# Nanobody design notes: a Bacillus cereus group DNA-binding protein

A lone phenylalanine stands out at this site, the only aromatic side chain on a helical surface otherwise crowded with acidic and polar residues. It belongs to the target, a DNA-binding protein from the Bacillus cereus group, and the binder is a nanobody. Both the structures and the outcomes below were computed with a structure prediction model; nothing was measured.

Target: MKQVTNSEEWFDLADFDLNSAKFLTAMKPFPAAIICYHCQQSAEKFLKGLLAYYGEPIIKTHNLFTLTKVCMKHDESFRALLDDCIVLNDYGVDVRYASHEEVNEDDTKEAIISAENIRGFILNKIKK

Starting nanobody: EVQLVESGGGLVQAGGSLRLSCVASGILVELYNIAWYRQPPGNERDWVATIGKKSKYYADSVKGRFTVSRDNAKNTLYLQMNSLEPEDTATYYCWDQASNIWGQGTLVTVSS

Predicted complex (target, then binder):
């Protein structure tokens, strides 16, 4: 078997992050900041996977806006993900450095929805 | 289960206006990105507009002529289409990004 394409590997890793975020919602004590971090990581990996699908070079960033703007050069409809990038982008700070403050349970619900929005959009783009 | 049902399509003269509706169930339209797409006869589906949490986004081809909006109480999205041109003729679909669910579509025909 040939090696799995780079885009497929990115998507698998992105789904591991999103599924982990969802699973962690049952954890006690509730790990809100960690859940949101995994949501951002899922979005980042979906966007990187799509760029790999388009044949774009590797972009070494965790900035969701940078990644989405490159996607927009291929398809203007990616503009519609910018609100989700606003929700998620700042959660990409390494949790080892993150403030302990003020990520609450409502924030995790919004983060999961935003990651799901990005996931669904990207997976639809690679479907024929 | 997510369901999306479009309505409001029909025949309209060039330069005219039409408002499409997309009634959602199984999701709250205020929380999810829902997009309008259109499929011209014999062509692929093209993105038209998306209403996000805070912002509205439009394809360049419809900007200034089309307006997307929502009524959260009715769980419904609208596409107001003004200054219609024959190239706007298509089946219009709404699409929920998160669930990848499409509506059945509503046909818009713009006659010259």
């Amino acid at each position: 078997m040939k090696q799995v394409t780079n885009s497929e590997e990115w998507f698998d890793l992105a789904d591991f992050d999103l599924n982990s975020a969802k699973f962690l919602t049952a954890m006690k004590p509730f790990p809100a900041a960690i859940i949101c971090y995994h949501c951002q990581q899922s979005a980042e990996k979906f966007l990187k996977g799509l760029l790999a699908y388009y044949g774009e070079p590797i972009i070494k960033t965790h900035n969701l806006f940078t990644l989405t703007k490159v996607c927009m050069k291929h398809d203007e409809s990616f503009r519609a993900l910018l609100d989700d990038c606003i929700v998620l982008n700042d959660y990409g700070v390494d949790v080892r450095y993150a403030s302990h403050e003020e990520v609450n349970e409502d924030d995790t619900k919004e983060a999961i929805i935003s990651a799901e929005n990005i996931r669904g959009f990207i997976l639809n783009k690679i479907k024929k | 289960e997510v369901q999306l049902v479009e309505s409001g399509g029909g025949l309209v003269q060039a330069g005219g206006s039409l408002r499409l509706s997309c009634v959602a169930s199984g999701i709250l339209v205020e929380l999810y990105n829902i997009a309008w797409y259109r499929q011209p006869p014999g062509n692929e589906r093209d993105w038209v507009a998306t209403i996000g949490k805070k912002s509205k986004y439009y394809a360049d081809s419809v900007k200034g002529r089309f307006t997307v909006s929502r009524d959260n109480a009715k769980n419904t999205l609208y596409l107001q289409m003004n200054s219609l041109e024959p190239e706007d003729t298509a089946t219009y679909y709404c699409w929920d990004q998160a669930s990848n669910i499409w509506g059945q579509g509503t046909l818009v025909t713009v006659s010259s």

Residue numbers simply count along each chain, not by an antibody scheme. The phenylalanine is the target's Phe121. In the starting model, the binder's Trp95 and Gln97, both in CDR3, lay against it. CDR1 covered the target's Ile113 and Asn117, while CDR2 reached Arg79, Ala80 and Asp83. Each trial below changed the working design, meaning the best one so far.

## 1. Ile34→Met

Ile34 sits at the end of CDR1 and had no steady contact with the target. The trial exchanged one hydrophobic side chain for a longer, more flexible one.

In terms of binding, Ile34→Met was predicted to be a step backward from the working design, so it was not kept. Met34 did not touch the target either. Elsewhere, the binder's Gln97 gained contact with Asn117 while Trp95 lost Gly120. Any effect was probably indirect, and these small shifts do not explain it.

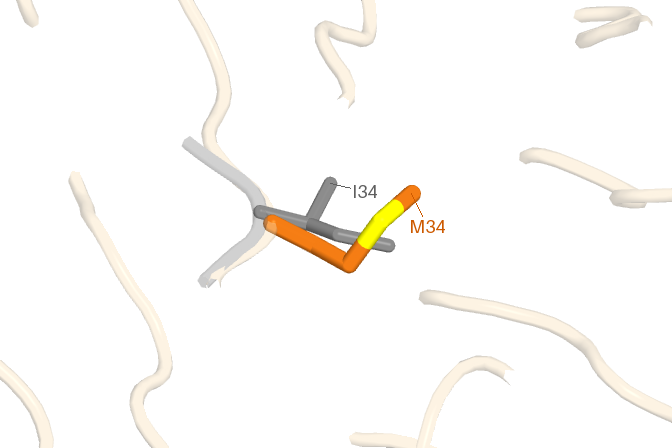
Ile34→Met in the binder, with the old side chain in gray and the new one in orange; no target residue, which would be blue, is close enough to be drawn. The close-ups each come from a single predicted structure, whose polar contacts are dashed; the discussion ignores those that don't recur across predictions.

## 2. Tyr58→Glu

Tyr58, in CDR2, met the target through its backbone, which hydrogen-bonded to Arg79. The swap put a negative charge in place of an aromatic ring.

When Tyr58→Glu was introduced into the working design, predicted binding to the target improved, and the swap was carried forward. The backbone bond to Arg79 remained. The binder's Asn33 gained a side-chain hydrogen bond to the backbone of Ala80 and a backbone one to Asn117, while Tyr57 lost contact with Leu82. A negative charge near Arg79 may have helped, though no salt bridge was modelled.

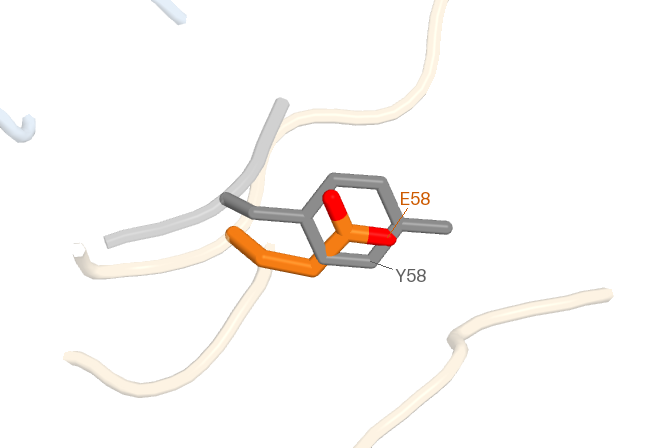
Tyr58→Glu in the binder; no target residue is close enough to be drawn.

## 3. Lys54→Val

Lys54, in CDR2, hydrogen-bonded to the target's Asp83 through its backbone. The swap removed a positive charge and left a short hydrophobic side chain.

Computationally, the binder carrying Lys54→Val bound comparably to the working design, which stayed as it was. Val54 kept the backbone bond to Asp83. Tyr57 regained Leu82, but Asn33 lost the two hydrogen bonds it had gained in the previous trial. The main contact here did not depend on the side chain, which may be why the swap was tolerated.

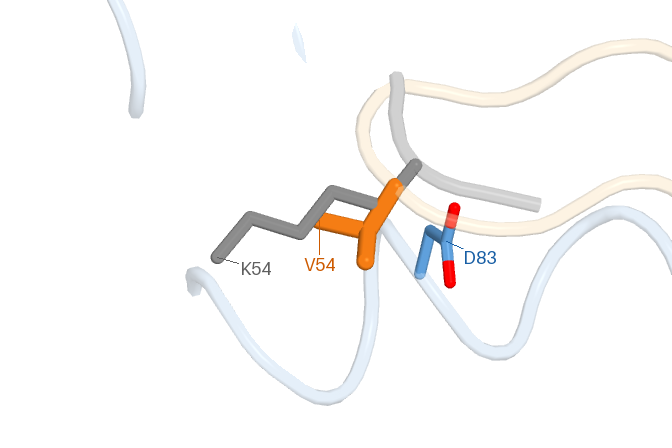
Lys54→Val in the binder, near the target's Asp83.

## 4. Leu31→Arg

Leu31, in CDR1, rested against the target's Ile113, one hydrophobic side chain on another. The swap brought in a long, positively charged one.

Were the binder to take on Leu31→Arg, the predicted result would be a large loss of binding. The swap was dropped. The model could not place the variant reliably, so there were no new contacts to read. A likely reason is that a charged group is a poor partner for Ile113.

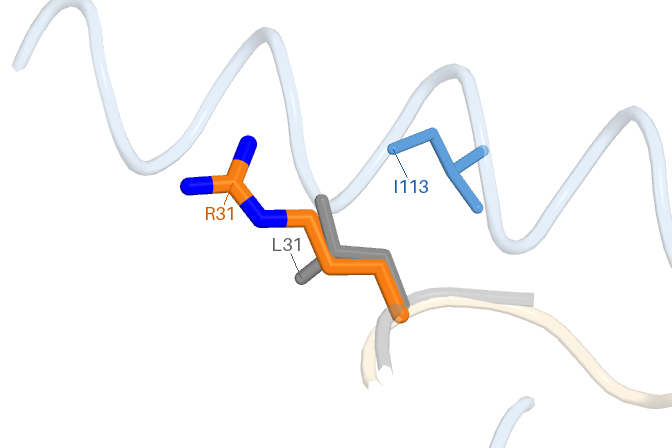
Leu31→Arg laid onto the earlier design's pose, near the target's Ile113.

## 5. Tyr57→Phe/Gln97→Met

Tyr57, in CDR2, lay against the target's Arg79 and Ala80 and hydrogen-bonded to Asp83. Gln97, in CDR3, touched Phe121, and its side chain hydrogen-bonded to the backbone of Asn117. Both swaps took away polar groups.

The binder bearing Tyr57→Phe/Gln97→Met was predicted to stick to the target worse than the working design, and neither swap was kept. Phe57 still covered Arg79 and Ala80 but lost the bond to Asp83. Met97 touched Asn117 and Phe121 without the hydrogen bond. Losing both bonds may account for the result, but the pair does not show which mattered more.

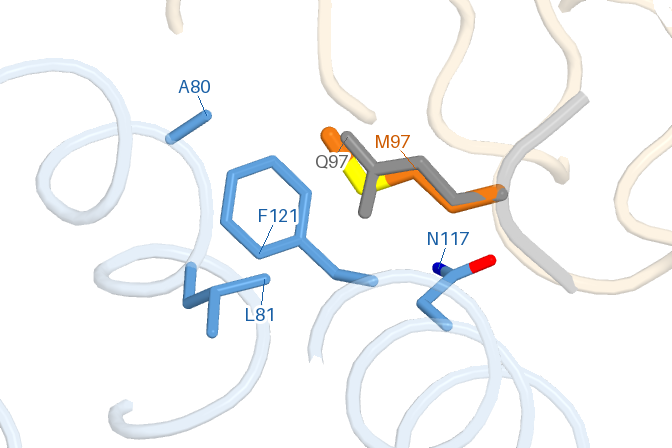
Gln97→Met in the binder, near the target's Ala80, Leu81, Asn117 and Phe121.

## 6. Tyr57→Lys

Tyr57 was still in place, with its ring against Arg79 and Ala80 and its hydrogen bond to Asp83. This swap exchanged the ring for a flexible, positively charged chain.

In terms of binding, Tyr57→Lys was predicted to be a large step backward from the working design, and it was rejected. The model gave no dependable placement for the variant. Lysine might have suited Asp83, but it has no ring and would bring a second positive charge close to Arg79, which probably outweighed that.

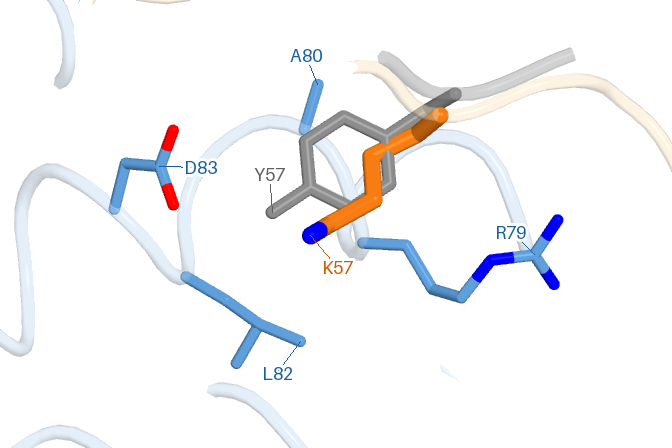
Tyr57→Lys in the binder, near the target's Arg79, Ala80, Leu82 and Asp83.

## 7. Asn33→His

Asn33, in CDR1, was the most connected residue of the loop. Its side chain hydrogen-bonded to Asp84, Asn117 and the backbone of Ala80, and its own backbone bonded to Asn117. The swap introduced a larger, ring-shaped polar group.

When Asn33→His was introduced into the working design, predicted binding to the target weakened greatly, and asparagine stayed. With no trustworthy pose, the fate of the individual bonds is unknown. Histidine can also hydrogen-bond, so its bulk is the likelier problem.

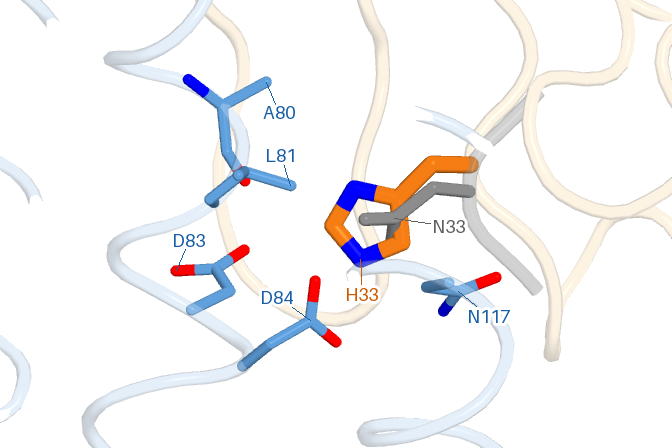
Asn33→His in the binder, near the target's Ala80, Leu81, Asp83, Asp84 and Asn117.

## 8. Trp95→Pro

Trp95, in CDR3, spread across the target's Gly120, Phe121 and Asn124. The swap replaced the largest aromatic side chain with a small, rigid one.

Computationally, the binder carrying Trp95→Pro bound far less favorably than the working design, so tryptophan was retained. The variant could not be positioned with any certainty. Proline offers little surface to cover Phe121 and its neighbors, which probably explains much of the loss.

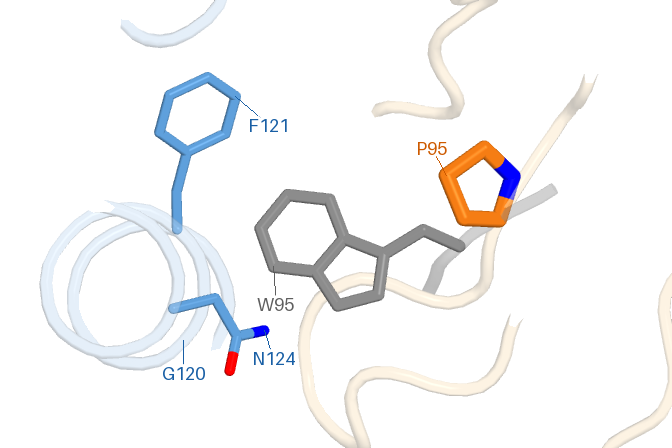
Trp95→Pro in the binder, near the target's Gly120, Phe121 and Asn124.

## 9. Lys53→Arg/Gln97→Phe

Lys53, in CDR2, formed a salt bridge with the target's Asp84 and a hydrogen bond to Ser114. Gln97 again had its bond to the backbone of Asn117 and its contact with Phe121. One swap kept the positive charge; the other replaced a polar side chain with an aromatic one.

Were the binder to take on Lys53→Arg/Gln97→Phe, the predicted result would be an improvement in binding. Both swaps joined Tyr58→Glu in the working design. Arg53 kept the earlier contacts and added a salt bridge with Glu110. Phe97 touched Ala80, Leu81, Asn117 and Phe121. Tyr57 regained Leu82, while Asn33 lost its backbone bond to Asn117. Wider hydrophobic contact and the extra salt bridge may both have helped, but the trial cannot separate them.

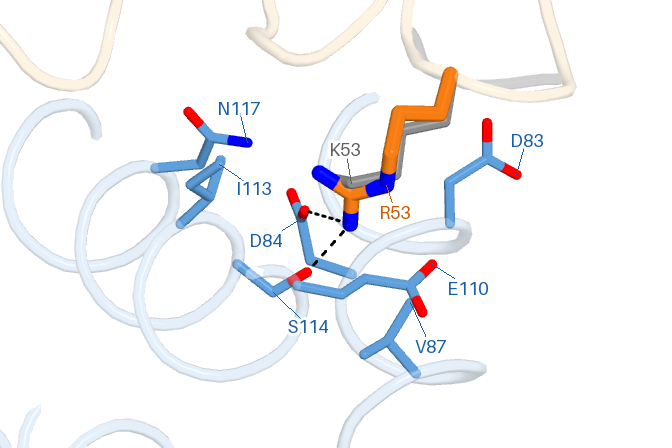
Lys53→Arg in the binder, near the target's Asp83, Asp84, Val87, Glu110, Ile113, Ser114 and Asn117.

## 10. Ile34→Met

This swap was tried again, now in the updated working design. Ile34 still had no steady contact with the target.

The binder bearing Ile34→Met was predicted to stick to the target worse than the working design, and isoleucine stayed. Met34 made no contact of its own, but Leu31 lost Ile113 and Tyr57 lost Leu82. The longer side chain may have disturbed neighboring parts of the binder.

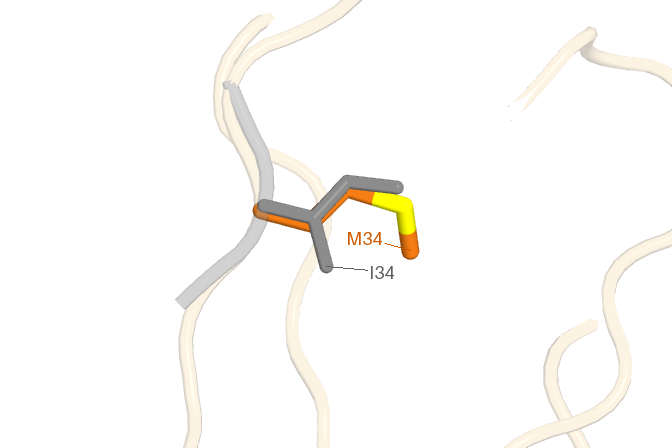
Ile34→Met in the binder; no target residue is close enough to be drawn.

## 11. Leu31→Thr/Phe97→Leu

Leu31 lay against the target's Ile113, and Phe97 against Ala80, Leu81, Asn117 and Phe121. The swaps made the first side chain smaller and more polar and took the ring from the second.

In terms of binding, Leu31→Thr/Phe97→Leu was predicted to be a large step backward from the working design, and both were discarded. Neither new residue could be placed reliably. Reduced hydrophobic contact is a plausible cause, though the pair does not reveal which swap did more harm.

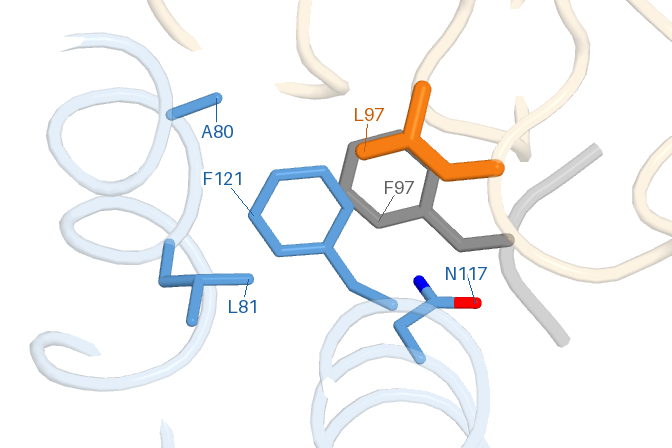
Phe97→Leu in the binder, near the target's Ala80, Leu81, Asn117 and Phe121.

## 12. Tyr32→Leu

Tyr32, in CDR1, lay against the target's Ile113 beside Leu31. The swap kept a hydrophobic side chain but removed the aromatic ring.

When Tyr32→Leu was introduced into the working design, predicted binding to the target weakened greatly, and the swap was not kept. Leu32 had no steady contact with the target. Leu31 also lost Ile113, and Asn33 lost a hydrogen bond to Asn117. The smaller side chain probably could not cover what the ring had covered.

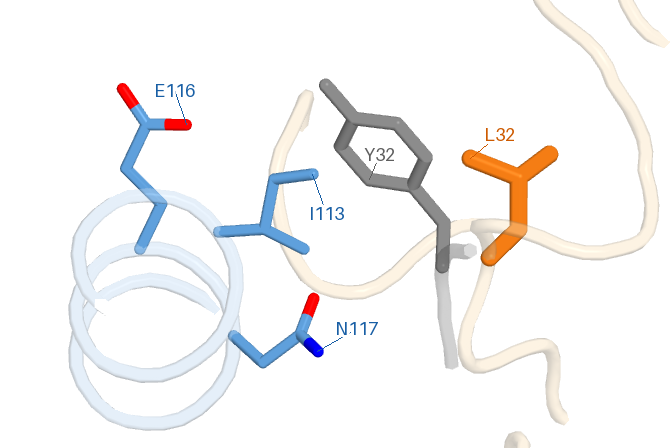
Tyr32→Leu in the binder, near the target's Ile113, Glu116 and Asn117.

## 13. Tyr57→Trp

Tyr57 now touched the target's Arg79, Ala80 and Leu82 and hydrogen-bonded to Asp83. The swap kept an aromatic side chain but made it larger.

Computationally, the binder carrying Tyr57→Trp bound unfavorably compared with the working design, so tyrosine stayed. Trp57 lay against Arg79, Ala80 and Asp83, but lost Leu82 and the hydrogen bond to Asp83. That missing bond is a likely reason.

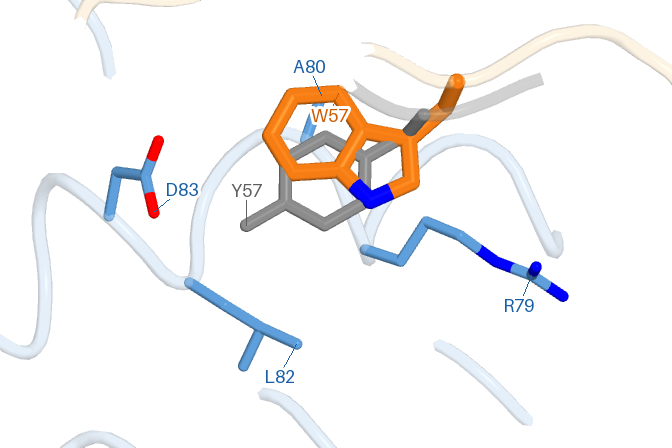
Tyr57→Trp in the binder, near the target's Arg79, Ala80, Leu82 and Asp83.

## 14. Ala59→Lys/Ala98→His

Ala59, in CDR2, only grazed the target's Glu76, and Ala98, in CDR3, sat against Glu116. Both swaps set larger polar side chains near acidic residues.

Were the binder to take on Ala59→Lys/Ala98→His, the predicted result would be a loss of binding, and both were left out. Yet Lys59 lay more firmly against Glu76, and His98 added a hydrogen bond to Glu116. The contacts do not explain the result, nor does the pair show which swap was responsible.

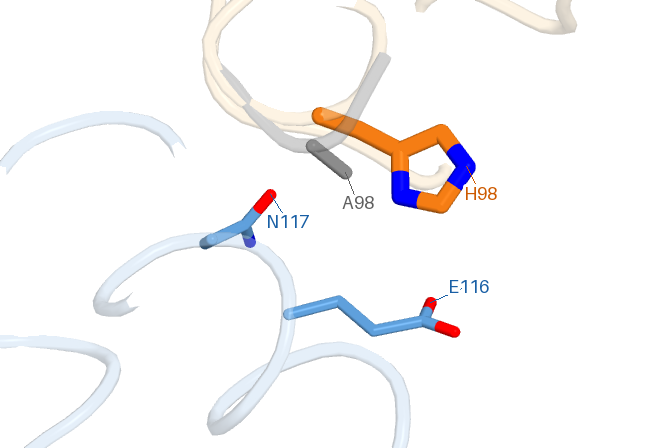
Ala98→His in the binder, near the target's Glu116 and Asn117.

## 15. Ala98→Tyr

Ala98 was still in place against the target's Glu116. This time the swap brought in a large aromatic side chain on its own.

The binder bearing Ala98→Tyr was predicted to stick to the target better than the working design, and the swap was adopted. Tyr98 kept the contact with Glu116, which Tyr32 now touched too. Asn33 regained its backbone bond to Asn117, and Lys54 formed a salt bridge with Glu110 while losing its backbone bond to Asp83. Arg53 lost its salt bridge with Asp84 and its bond to Ser114. The larger side chain probably filled space that alanine left open.

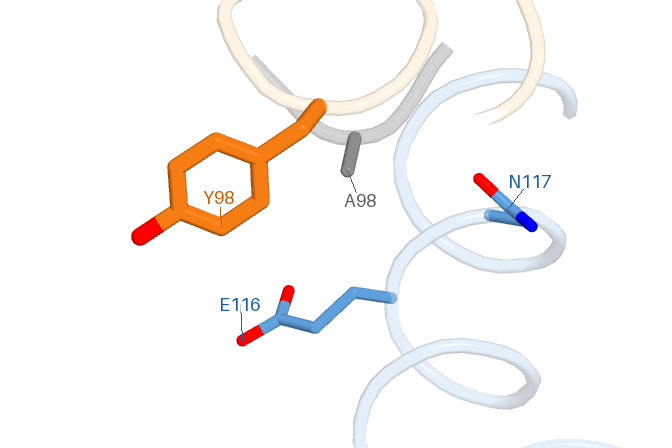
Ala98→Tyr in the binder, near the target's Glu116 and Asn117.

## 16. Leu31→Gly/Asn33→Thr

Leu31 covered the target's Ile113. Asn33 hydrogen-bonded to Asp84 and Asn117 through its side chain, and to Asn117 through its backbone as well. The swaps removed one side chain entirely and changed the shape of the other.

In terms of binding, Leu31→Gly/Asn33→Thr was predicted to be a large step backward from the working design, which was left unchanged. Neither residue could be placed with confidence. Glycine cannot cover Ile113, and threonine lacks asparagine's amide, but their separate effects are unknown.

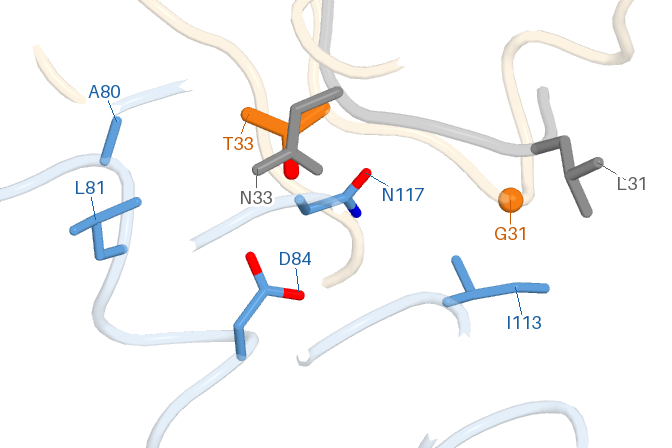
Asn33→Thr and Leu31→Gly in the binder, near the target's Ala80, Leu81, Asp84, Ile113 and Asn117.

## The overall best design

The best design carried Lys53→Arg, Tyr58→Glu, Gln97→Phe and Ala98→Tyr. Its predicted binding was far better than that of the starting nanobody.

Final nanobody: EVQLVESGGGLVQAGGSLRLSCVASGILVELYNIAWYRQPPGNERDWVATIGRKSKYEADSVKGRFTVSRDNAKNTLYLQMNSLEPEDTATYYCWDFYSNIWGQGTLVTVSS

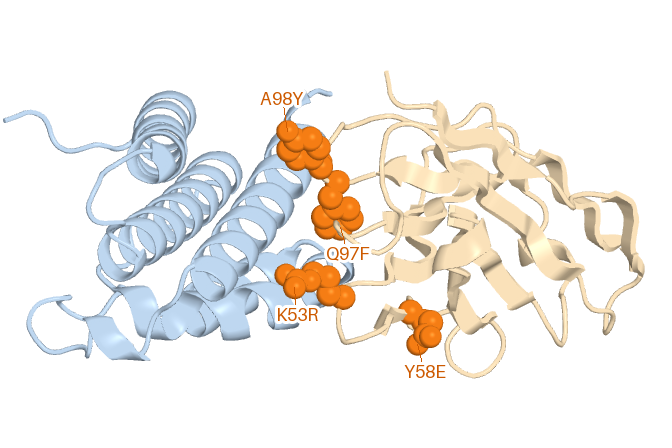
The whole final complex, with the target in pale blue, the binder in pale orange and the side chains that differ from the start as orange spheres.

## What this target wants from a binder

The predictions favor a binder that covers the hydrophobic patches with large side chains and meets the surrounding polar groups precisely. In CDR3, Trp95 should stay against Phe121. Phe97 looks useful beside it, though it was gained together with Lys53→Arg. Tyrosine at 98 improved the prediction by itself.

In CDR1, Leu31 and Tyr32 should keep Ile113 covered; a charge at 31 or the loss of the ring at 32 was costly. Asn33 is best left alone, since histidine failed there by itself and threonine failed as part of a pair. Ile34 also merits keeping, although it does not touch the target.

In CDR2, position 57 needs both a ring and a hydrogen bond to Asp83, which tyrosine supplies. Glutamate suits position 58, near Arg79. A positive charge at 53 fits the acidic surroundings, but the advantage of arginine over lysine was never isolated. Position 54 tolerated valine early on, before its lysine formed a salt bridge with Glu110, so that freedom may no longer hold. Finally, an added contact is no guarantee of a gain, as the lysine and histidine pair at 59 and 98 showed.